Designing a minibinder for UPF0223 protein RBAM_014500

The target is UPF0223 protein RBAM_014500: MEYQYPMNEDWTTEEAVDVIAFFQQVENAYEKGADRDRLLNAYRRFKEIVPGKAEEKKICSQFEADSTYSPYRTVKQAKQSDQAIIKM

The starting minibinder is: SPIEEIIRRAREIAERIARLDVSDDELRARQLSAMEAAKDEARDYVRSSGVPGDPDEITREVFYRLISIFARVLADALEARRRQ

Predicted complex (target, then binder):
């Protein structure tokens, strides 16, 4: 099942890649497991690109609607877990 | 349509670049260059061809599609290289 990642034509190529990398870590967490540190580092970079809470919610809600995976729950579990691998 | 042909060729180019045996930095540079060339081609076509609709809106929509293609292909390639 394929879907497109949320995108913004105003992002540089590197910003767009880093946003996709964050969503790929969320996918990994639901599918095969995600490395906790990589997931949290990808989220930190995502927040640098999308610092506003309203825009973050819009982008993450669009991803969840398309993928069924929740970036919010994934990041919350990664922050709360002491395990090296996050599996949702 | 010529716009859809530009998009299709851009995807083919992005995928070909992703298979090159080059450093991550060279991969990034080639993908950026290819994307900018595709954006230029699309902008030139929209401005010269009288396509129906608002040319600025059409150009932004095509740019959205091109950025999505190149960023996805690059992100996938970089993730695969990390796993090796």
């Amino acid at each position: 099942m394929e879907y497109q990642y949320p995108m913004n034509e105003d992002w540089t190529t590197e910003e767009a890649v880093d946003v996709i990398a964050f969503f790929q870590q969320v996918e990994n967490a639901y599918e095969k497991g995600a490395d906790r540190d990589r997931l949290l580092n990808a989220y930190r970079r995502f927040k640098e690109i999308v610092p506003g809470k309203a825009e973050e919610k819009k982008i993450c809600s669009q991803f969840e609607a398309d993928s069924t995976y929740s970036p919010y729950r994934t990041v919350k579990q990664a922050k709360q877990s002491d395990q090296a691998i996050i599996k949702m | 349509s010529p716009i859809e042909e530009i998009i299709r060729r851009a995807r083919e180019i992005a995928e070909r670049i992703a298979r090159l045996d080059v450093s991550d930095d060279e991969l990034r540079a080639r993908q950026l260059s290819a994307m900018e060339a595709a954006k230029d081609e699309a902008r030139d076509y929209v401005r010269s061809s009288g396509v129906p609709g608002d040319p600025d809106e059409i150009t932004r929509e095509v740019f959205y599609r091109l950025i999505s293609i190149f960023a996805r292909v690059l992100a996938d390639a970089l993730e695969a290289r990390r796993r090796q």

Every structure and outcome in this ranked series of variants is computed rather than measured.

1. The first design makes D76->A and L78->V in binder helix 3. D76 hydrogen-bonds to the target's Q24, while L78 only grazes target V17. Carrying both mutations, the binder is predicted to bind less well than the start, which remains the best design so far. No reliable pose emerges. Losing the hydrogen bond may matter, but that cannot be separated from shortening the leucine.

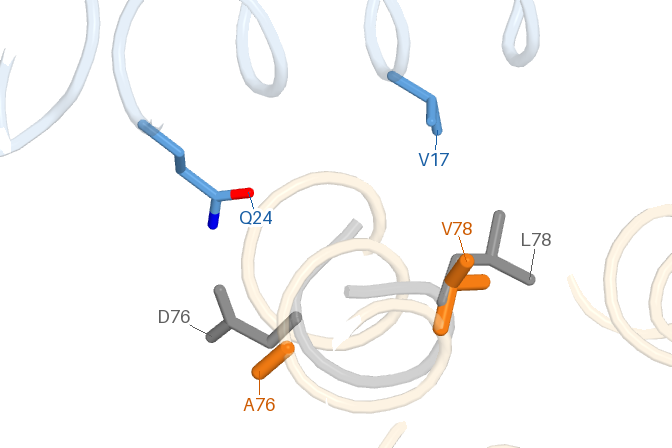
D76->A and L78->V laid onto the earlier pose, with old side chains in gray, new ones in orange and target residues V17 and Q24 in blue. Only one of the repeated predictions is pictured each time, with dashes for its possible hydrogen bonds; the text follows the consensus of the predictions, so the two can differ.

2. S68->Y and D76->Y put two tyrosines on helix 3, replacing a serine that brushes target M7 and the aspartate bonded to target Q24. Binding is expected to stay about level with the start, so neither is kept. Y68 lies against target Q4, Y5 and M7 and hydrogen-bonds to the Y5 backbone, while Y76 touches Q24 without the old bond. Binder I67 also loses target M7, so gains and losses may cancel.

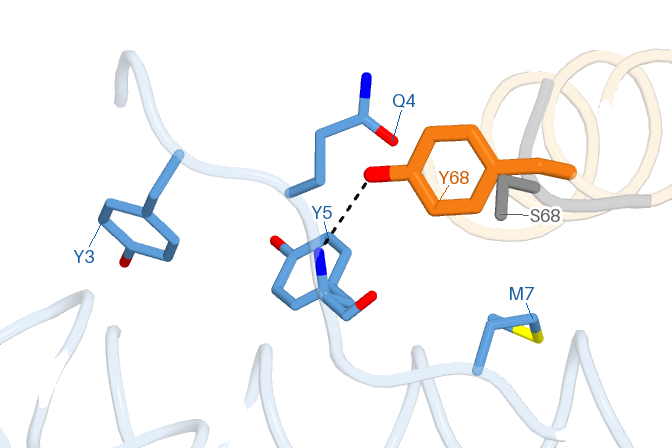
S68->Y beside target Y3, Q4, Y5 and M7.

3. R28->K in helix 2 and R60->T in helix 3 replace arginines that lightly touch target E14 and E9, respectively. The predicted effect is to reduce binding relative to the start. The variant cannot be placed with confidence, and such faint contacts explain little, though removing a positive charge near an acidic patch could contribute.

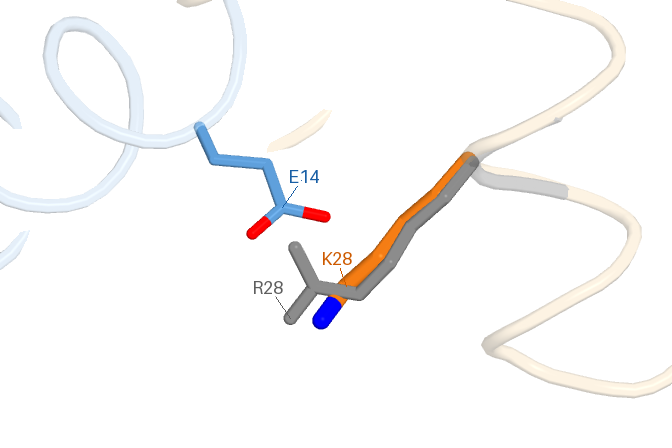
R28->K laid onto the earlier pose, near target E14.

4. Next come L32->I in helix 2 and S68->P in helix 3, where the old residues just reach target T13 and M7, respectively. This pair is predicted to outperform the start by a wide margin and becomes the best design so far. The pose shifts: I32 rests on target T13 and E14, while P68 meets target Y5 and I20 and makes a backbone hydrogen bond to Q24. Binder F63 gains target T13, and binder I67 gains target V17 and I20. Proline often strains a helix, but here the two nonpolar replacements seem to allow a snugger fit. Neither can be credited alone.

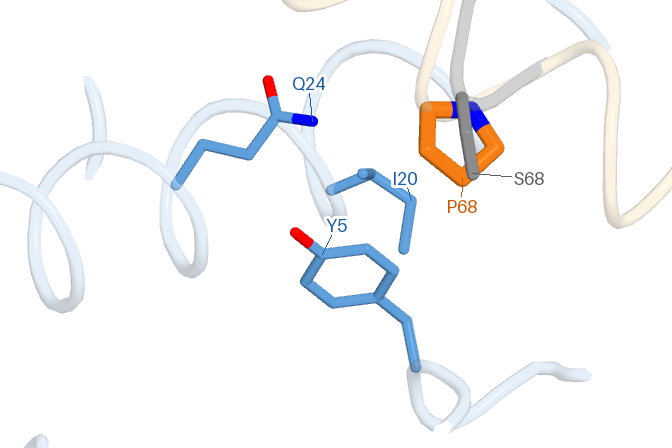
S68->P with target Y5, I20 and Q24, the old binder laid onto the new pose.

5. On that new background, I32->N changes the residue resting on target T13 and E14. R72->T removes a helix 3 arginine that now hydrogen-bonds to target Q24 and N28 and forms a salt bridge with E27. With these mutations, predicted binding is severely impaired compared with the best design so far. There is no dependable pose to inspect. Threonine is probably too short for the arginine's network, and asparagine offers less nonpolar surface than isoleucine.

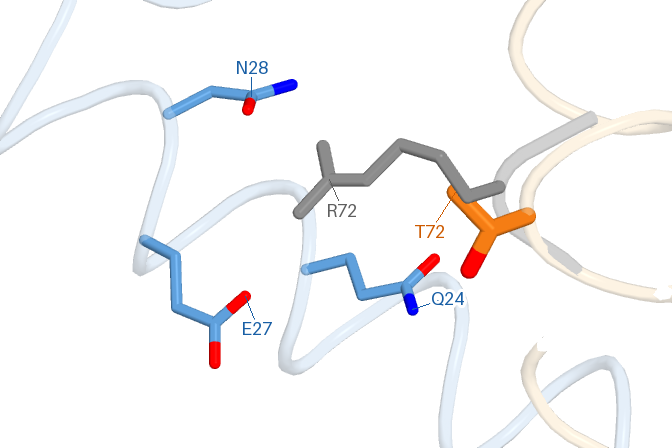
R72->T laid onto the earlier pose, with target Q24, E27 and N28.

6. I32->K alters the same contact with target T13 and E14, and L78->Y replaces a leucine that makes a backbone hydrogen bond to target R38. Binding is expected to decrease relative to design 4. K32 forms a salt bridge with E14 but leaves T13, and Y78 only skims R38. The added charge pair apparently does not repay the lost contacts.

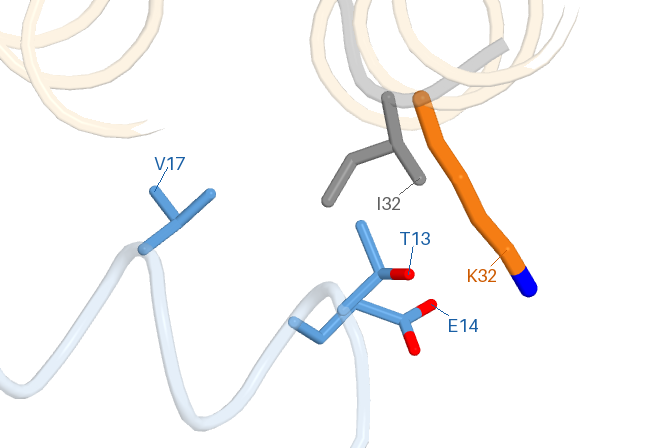
I32->K beside target T13, E14 and V17.

7. I32->R puts arginine at the site facing target T13 and E14, while E79->Q neutralizes a helix 3 glutamate lying against target R38. What this does to modelled binding is reduce it sharply from design 4. No trustworthy pose results. A long, charged side chain may fit poorly at position 32, and glutamine gives up any charge attraction to R38.

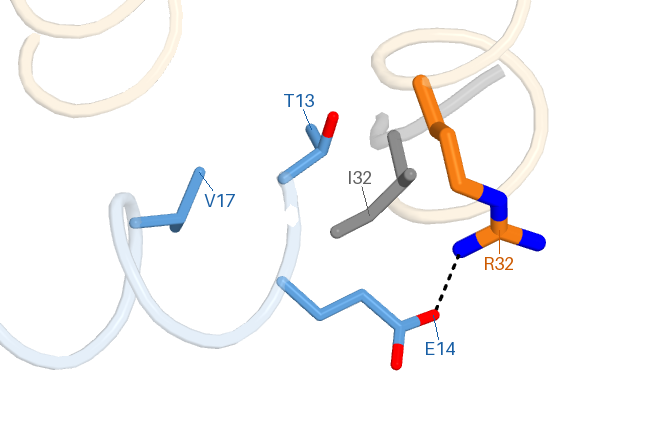
I32->R with target T13, E14 and V17.

8. Y64->R and E79->W change helix 3 residues that lean on target M7 and R38, respectively. The pair is predicted to fall far short of the best design so far. W79 spreads across target K32, G33, A34 and D35, but R64 hardly reaches M7 or E9. Binder F63 loses target T13, and binder R72 loses its hydrogen bonds to target Q24 and N28. New contacts at the edge seem a poor trade for central ones.

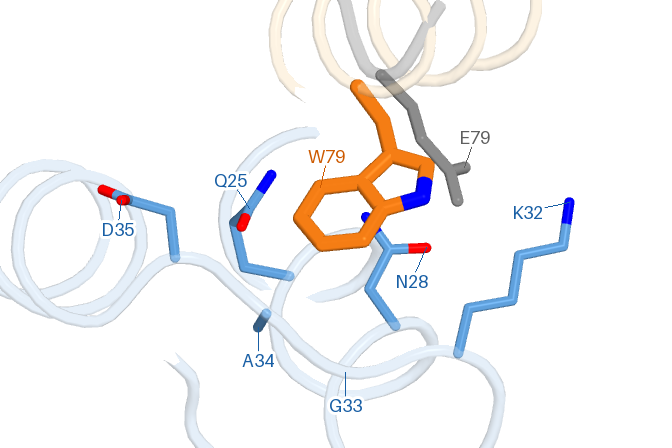
E79->W near target K32, G33, A34 and D35, the old binder laid onto the new pose.

9. R72->Y replaces the arginine engaging target Q24, E27 and N28, and R82->S removes a positive charge lying against target R38. Carrying both, the binder is predicted to be much weaker than design 4. S82 hydrogen-bonds to R38, but Y72 merely touches Q24, and binder F63 and I67 lose packing. Losing the polar network at position 72 probably outweighs any relief from repulsion.

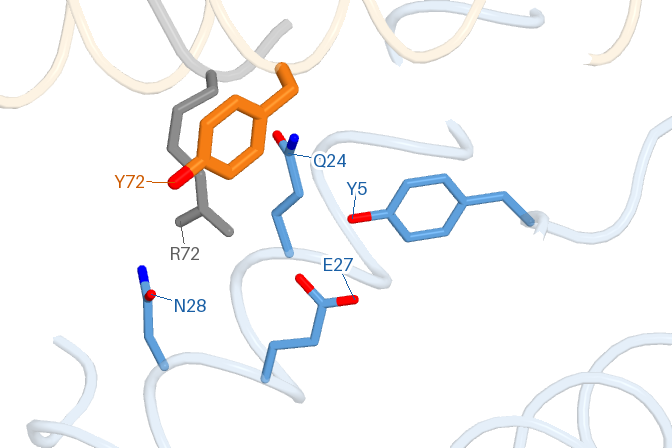
R72->Y among target Y5, Q24, E27 and N28.

10. E79->Y and R82->E change two residues that both contact target R38, reversing the charge on the second. Binding is expected to stay about level with design 4, which is retained. Y79 lies against target D35 and R38, while E82 finds no lasting partner. An opposite charge nearby does not guarantee a salt bridge, perhaps because this end of the helix is mobile.

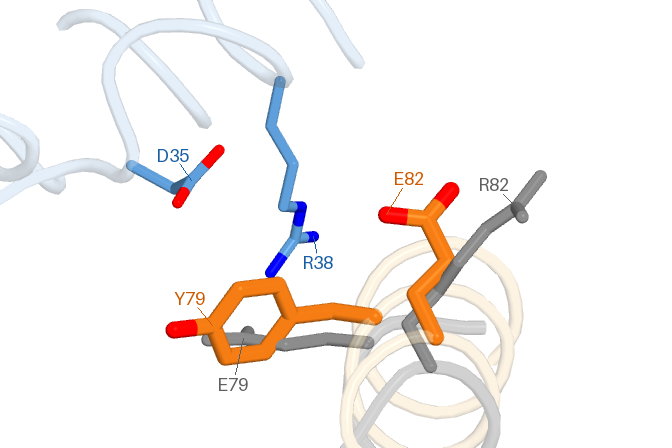
E79->Y and R82->E beside target D35 and R38.

11. R28->H and E36->H both fall in helix 2. R28 forms a salt bridge with target D18, though it also sits near the like-charged target R45, and E36 touches and hydrogen-bonds to target T13. The predicted effect is a large loss of binding relative to design 4. H36 keeps the hydrogen bond without the packing, and H28 makes no stable contact. Histidine, shorter and mostly neutral, likely cannot replace arginine opposite D18.

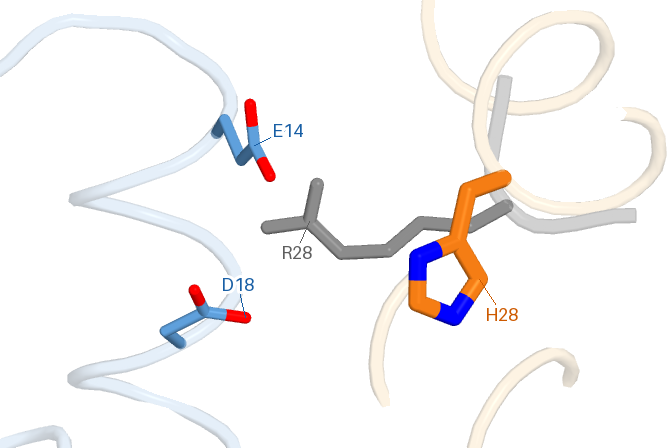
R28->H near target E14 and D18.

12. R60->N removes an arginine salt-bridged to target E9, and R72->K changes the partner of target Q24, E27 and N28. This set is predicted to underperform the best design so far. N60 scarcely reaches E9, and K72 gives up the network to sit near the target's positive K32. Charge alone seems insufficient at position 72, where arginine's broad tip can bond in several directions, though the loss at position 60 may also count.

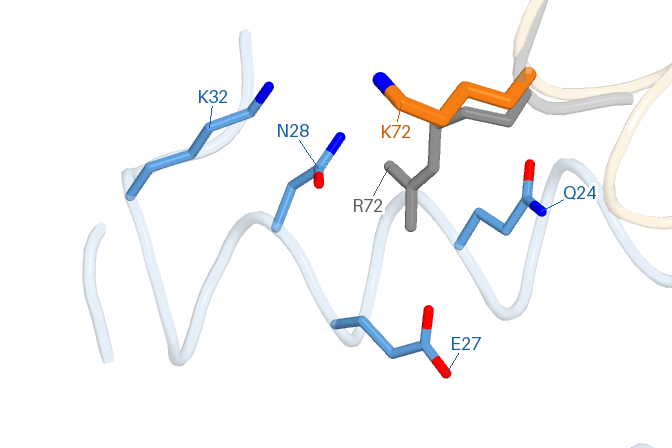
R72->K with target Q24, E27, N28 and K32.

13. R60->K swaps the arginine paired with target E9, and P68->A replaces the proline contacting target Y5, I20 and Q24. With these mutations, modelled binding is greatly impaired relative to design 4. K60 holds the salt bridge but loses its packing, while A68 keeps only Y5. Binder F63 also loses target T13, suggesting that the proline ring may help seat the whole helix.

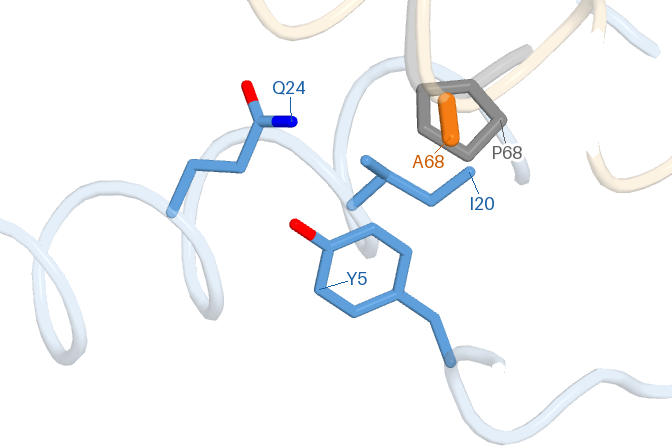
P68->A beside target Y5, I20 and Q24.

14. R28->H returns, now with E79->F, replacing the salt bridge partner of target D18 and the glutamate against target R38. Binding is expected to drop steeply from design 4. H28 touches target E14 but has no bond to D18, and F79 rests on target D35 and R38. Both designs containing H28 lose D18, making that a plausible shared cause.

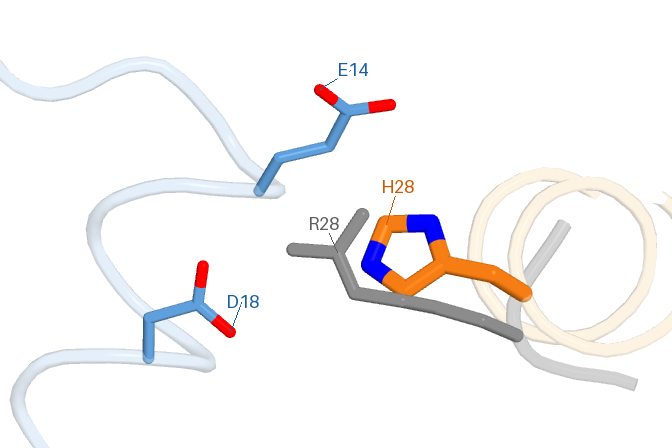
R28->H with target E14 and D18.

15. R28->Y again replaces the arginine paired with target D18, while A75->Q lengthens a helix 3 residue that currently has no consistent contact. The predicted effect is to improve binding, making this the best design so far. Y28 lies along target E14 and hydrogen-bonds to both its backbone and D18, and Q75 reaches target A21. Tyrosine plausibly keeps D18 engaged without placing a positive charge near target R45, although glutamine may share the credit.

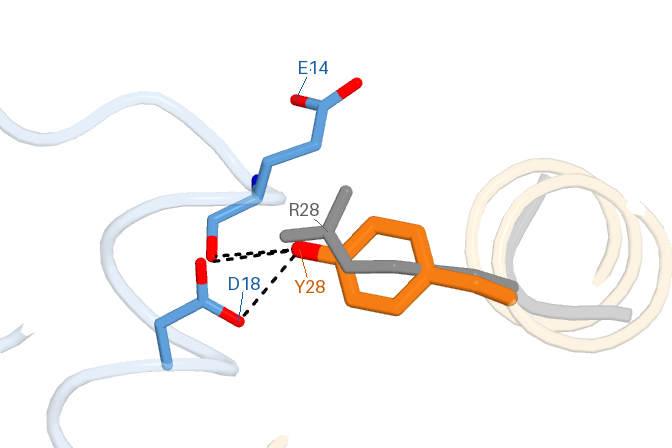
R28->Y beside target E14 and D18.

16. L78->W and E79->Y add aromatic rings near the end of helix 3. Both old residues now only brush target R38, with E79 also grazing target K32. The pair is predicted to trail design 15. Neither ring makes more than glancing contact with R38. The contacts do not explain the decline, but the added bulk gains no real packing.

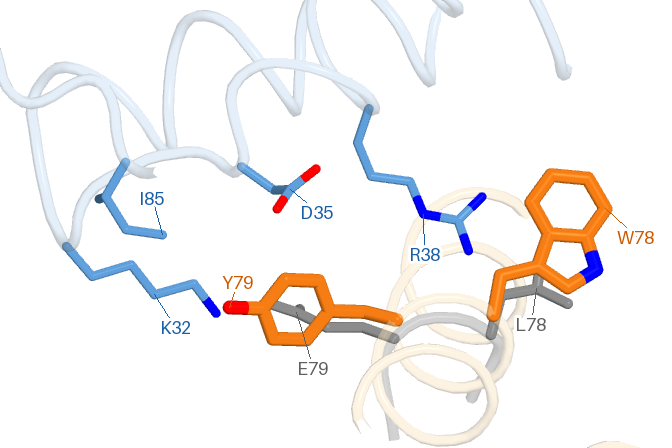
L78->W and E79->Y near target K32, D35, R38 and I85.

17. Y28->K replaces the tyrosine bonded to target E14 and D18, and P68->S restores serine where proline meets target Y5, M7 and Q24. Carrying these, the binder is predicted to be far weaker than design 15. K28 still touches E14 and forms a salt bridge with D18, but S68 only skims target Y5 and I20. Binder I32 and F63 lose packing too. As with alanine at 68, removing the ring may loosen the fit, though neither design isolates that change.

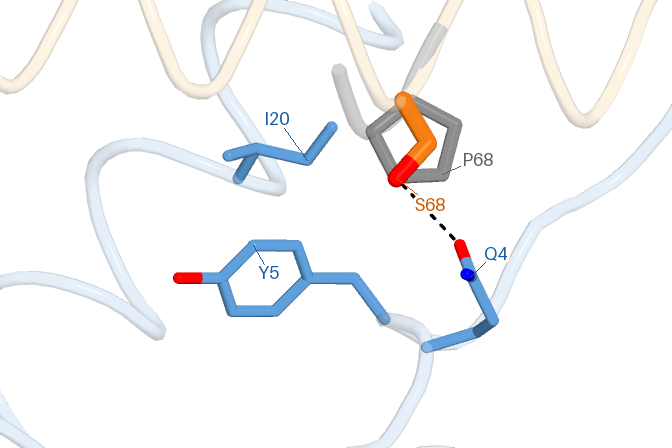
P68->S with target Q4, Y5 and I20, the old binder laid onto the new pose.

18. I67->V trims a helix 3 residue nestled among target M7, A16, V17 and I20, and R82->A removes an arginine now salt-bridged to target D35. Binding is expected to increase over design 15, and both mutations are carried forward. V67 keeps the same partners, A82 lightly touches target R38, and binder E79 gains a hydrogen bond to target Q25. The smaller side chains may let the helix settle more comfortably, but their contributions cannot be separated.

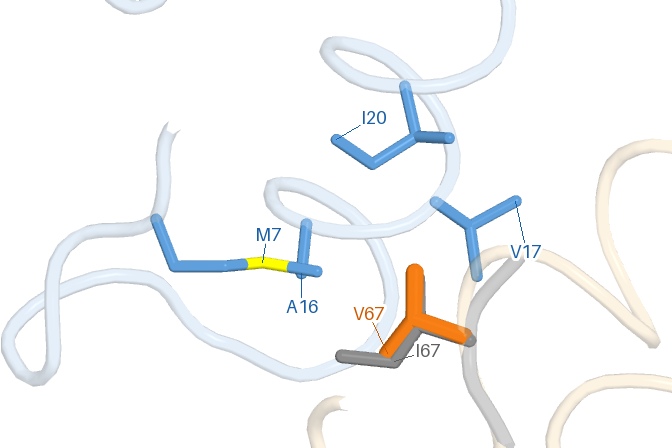
I67->V among target M7, A16, V17 and I20.

19. Y28->R replaces the tyrosine touching target E14 and bonded to D18. Q75->D replaces the glutamine that rests on target A21 and now hydrogen-bonds to Q25. The predicted effect is to reduce binding relative to design 18. R28 forms a salt bridge with D18, and D75 forms one with target R38 while hydrogen-bonding to Q25 and N28. However, the packing against E14 and A21 disappears, as do hydrogen bonds from binder L78 and E79. The new charges may not repay those losses and the cost of shedding water.

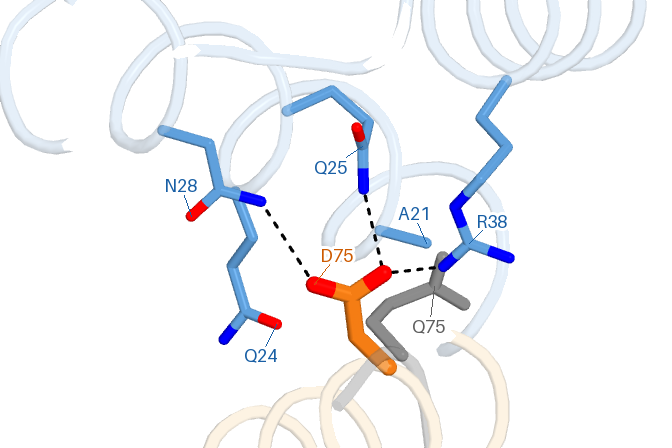
Q75->D with target A21, Q24, Q25, N28 and R38.

Design 18 is the best overall, with a confidently modelled interface and far better predicted binding than the start. It carries R28->Y, L32->I, I67->V, S68->P, A75->Q and R82->A.

Its sequence is: SPIEEIIRRAREIAERIARLDVSDDELYARQISAMEAAKDEARDYVRSSGVPGDPDEITREVFYRLVPIFARVLQDALEARARQ

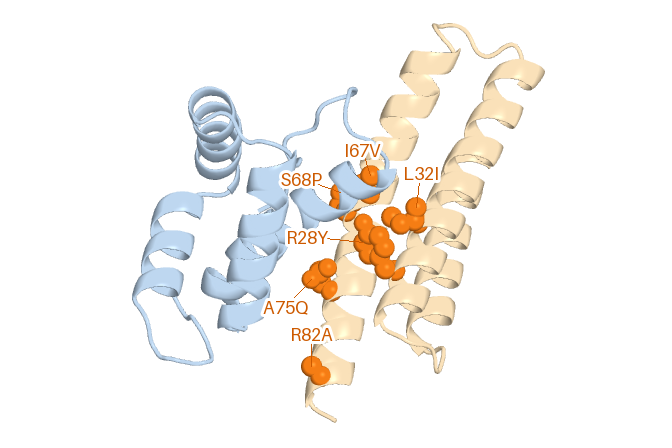
The final complex, with the target in pale blue, the binder in pale orange and side chains that differ from the start as orange spheres.

For this target, the predictions favor a compact nonpolar center on binder helix 3. V67, P68 and A71 together cover target Y5, M7, A16, V17 and I20, flanked by binder F63 on target T13 and binder Y64 on target M7. From helix 2, the binder's hydrophobic I32 and M35 cover target T13 and V17.

Around that center, the predictions favor polar side chains with enough reach: arginine at 72 for target Q24, E27 and N28, arginine at 60 for target E9, and glutamate at 36 for target T13. Tyrosine at 28 and glutamine at 75 each combine packing with hydrogen bonding, the first at target E14 and D18 and the second at target A21 and Q25. Glutamate at 79 suits target Q25, K32 and R38, and alanine suffices at 82.

Since the mutations come in pairs, the warnings about single positions are inferences. The predictions disfavor polar or charged residues at 32, histidine at 28, and replacing binder R60, P68 or R72. No design with an aromatic ring at 76, 78 or 79 improves predicted binding, even when the ring adds contacts.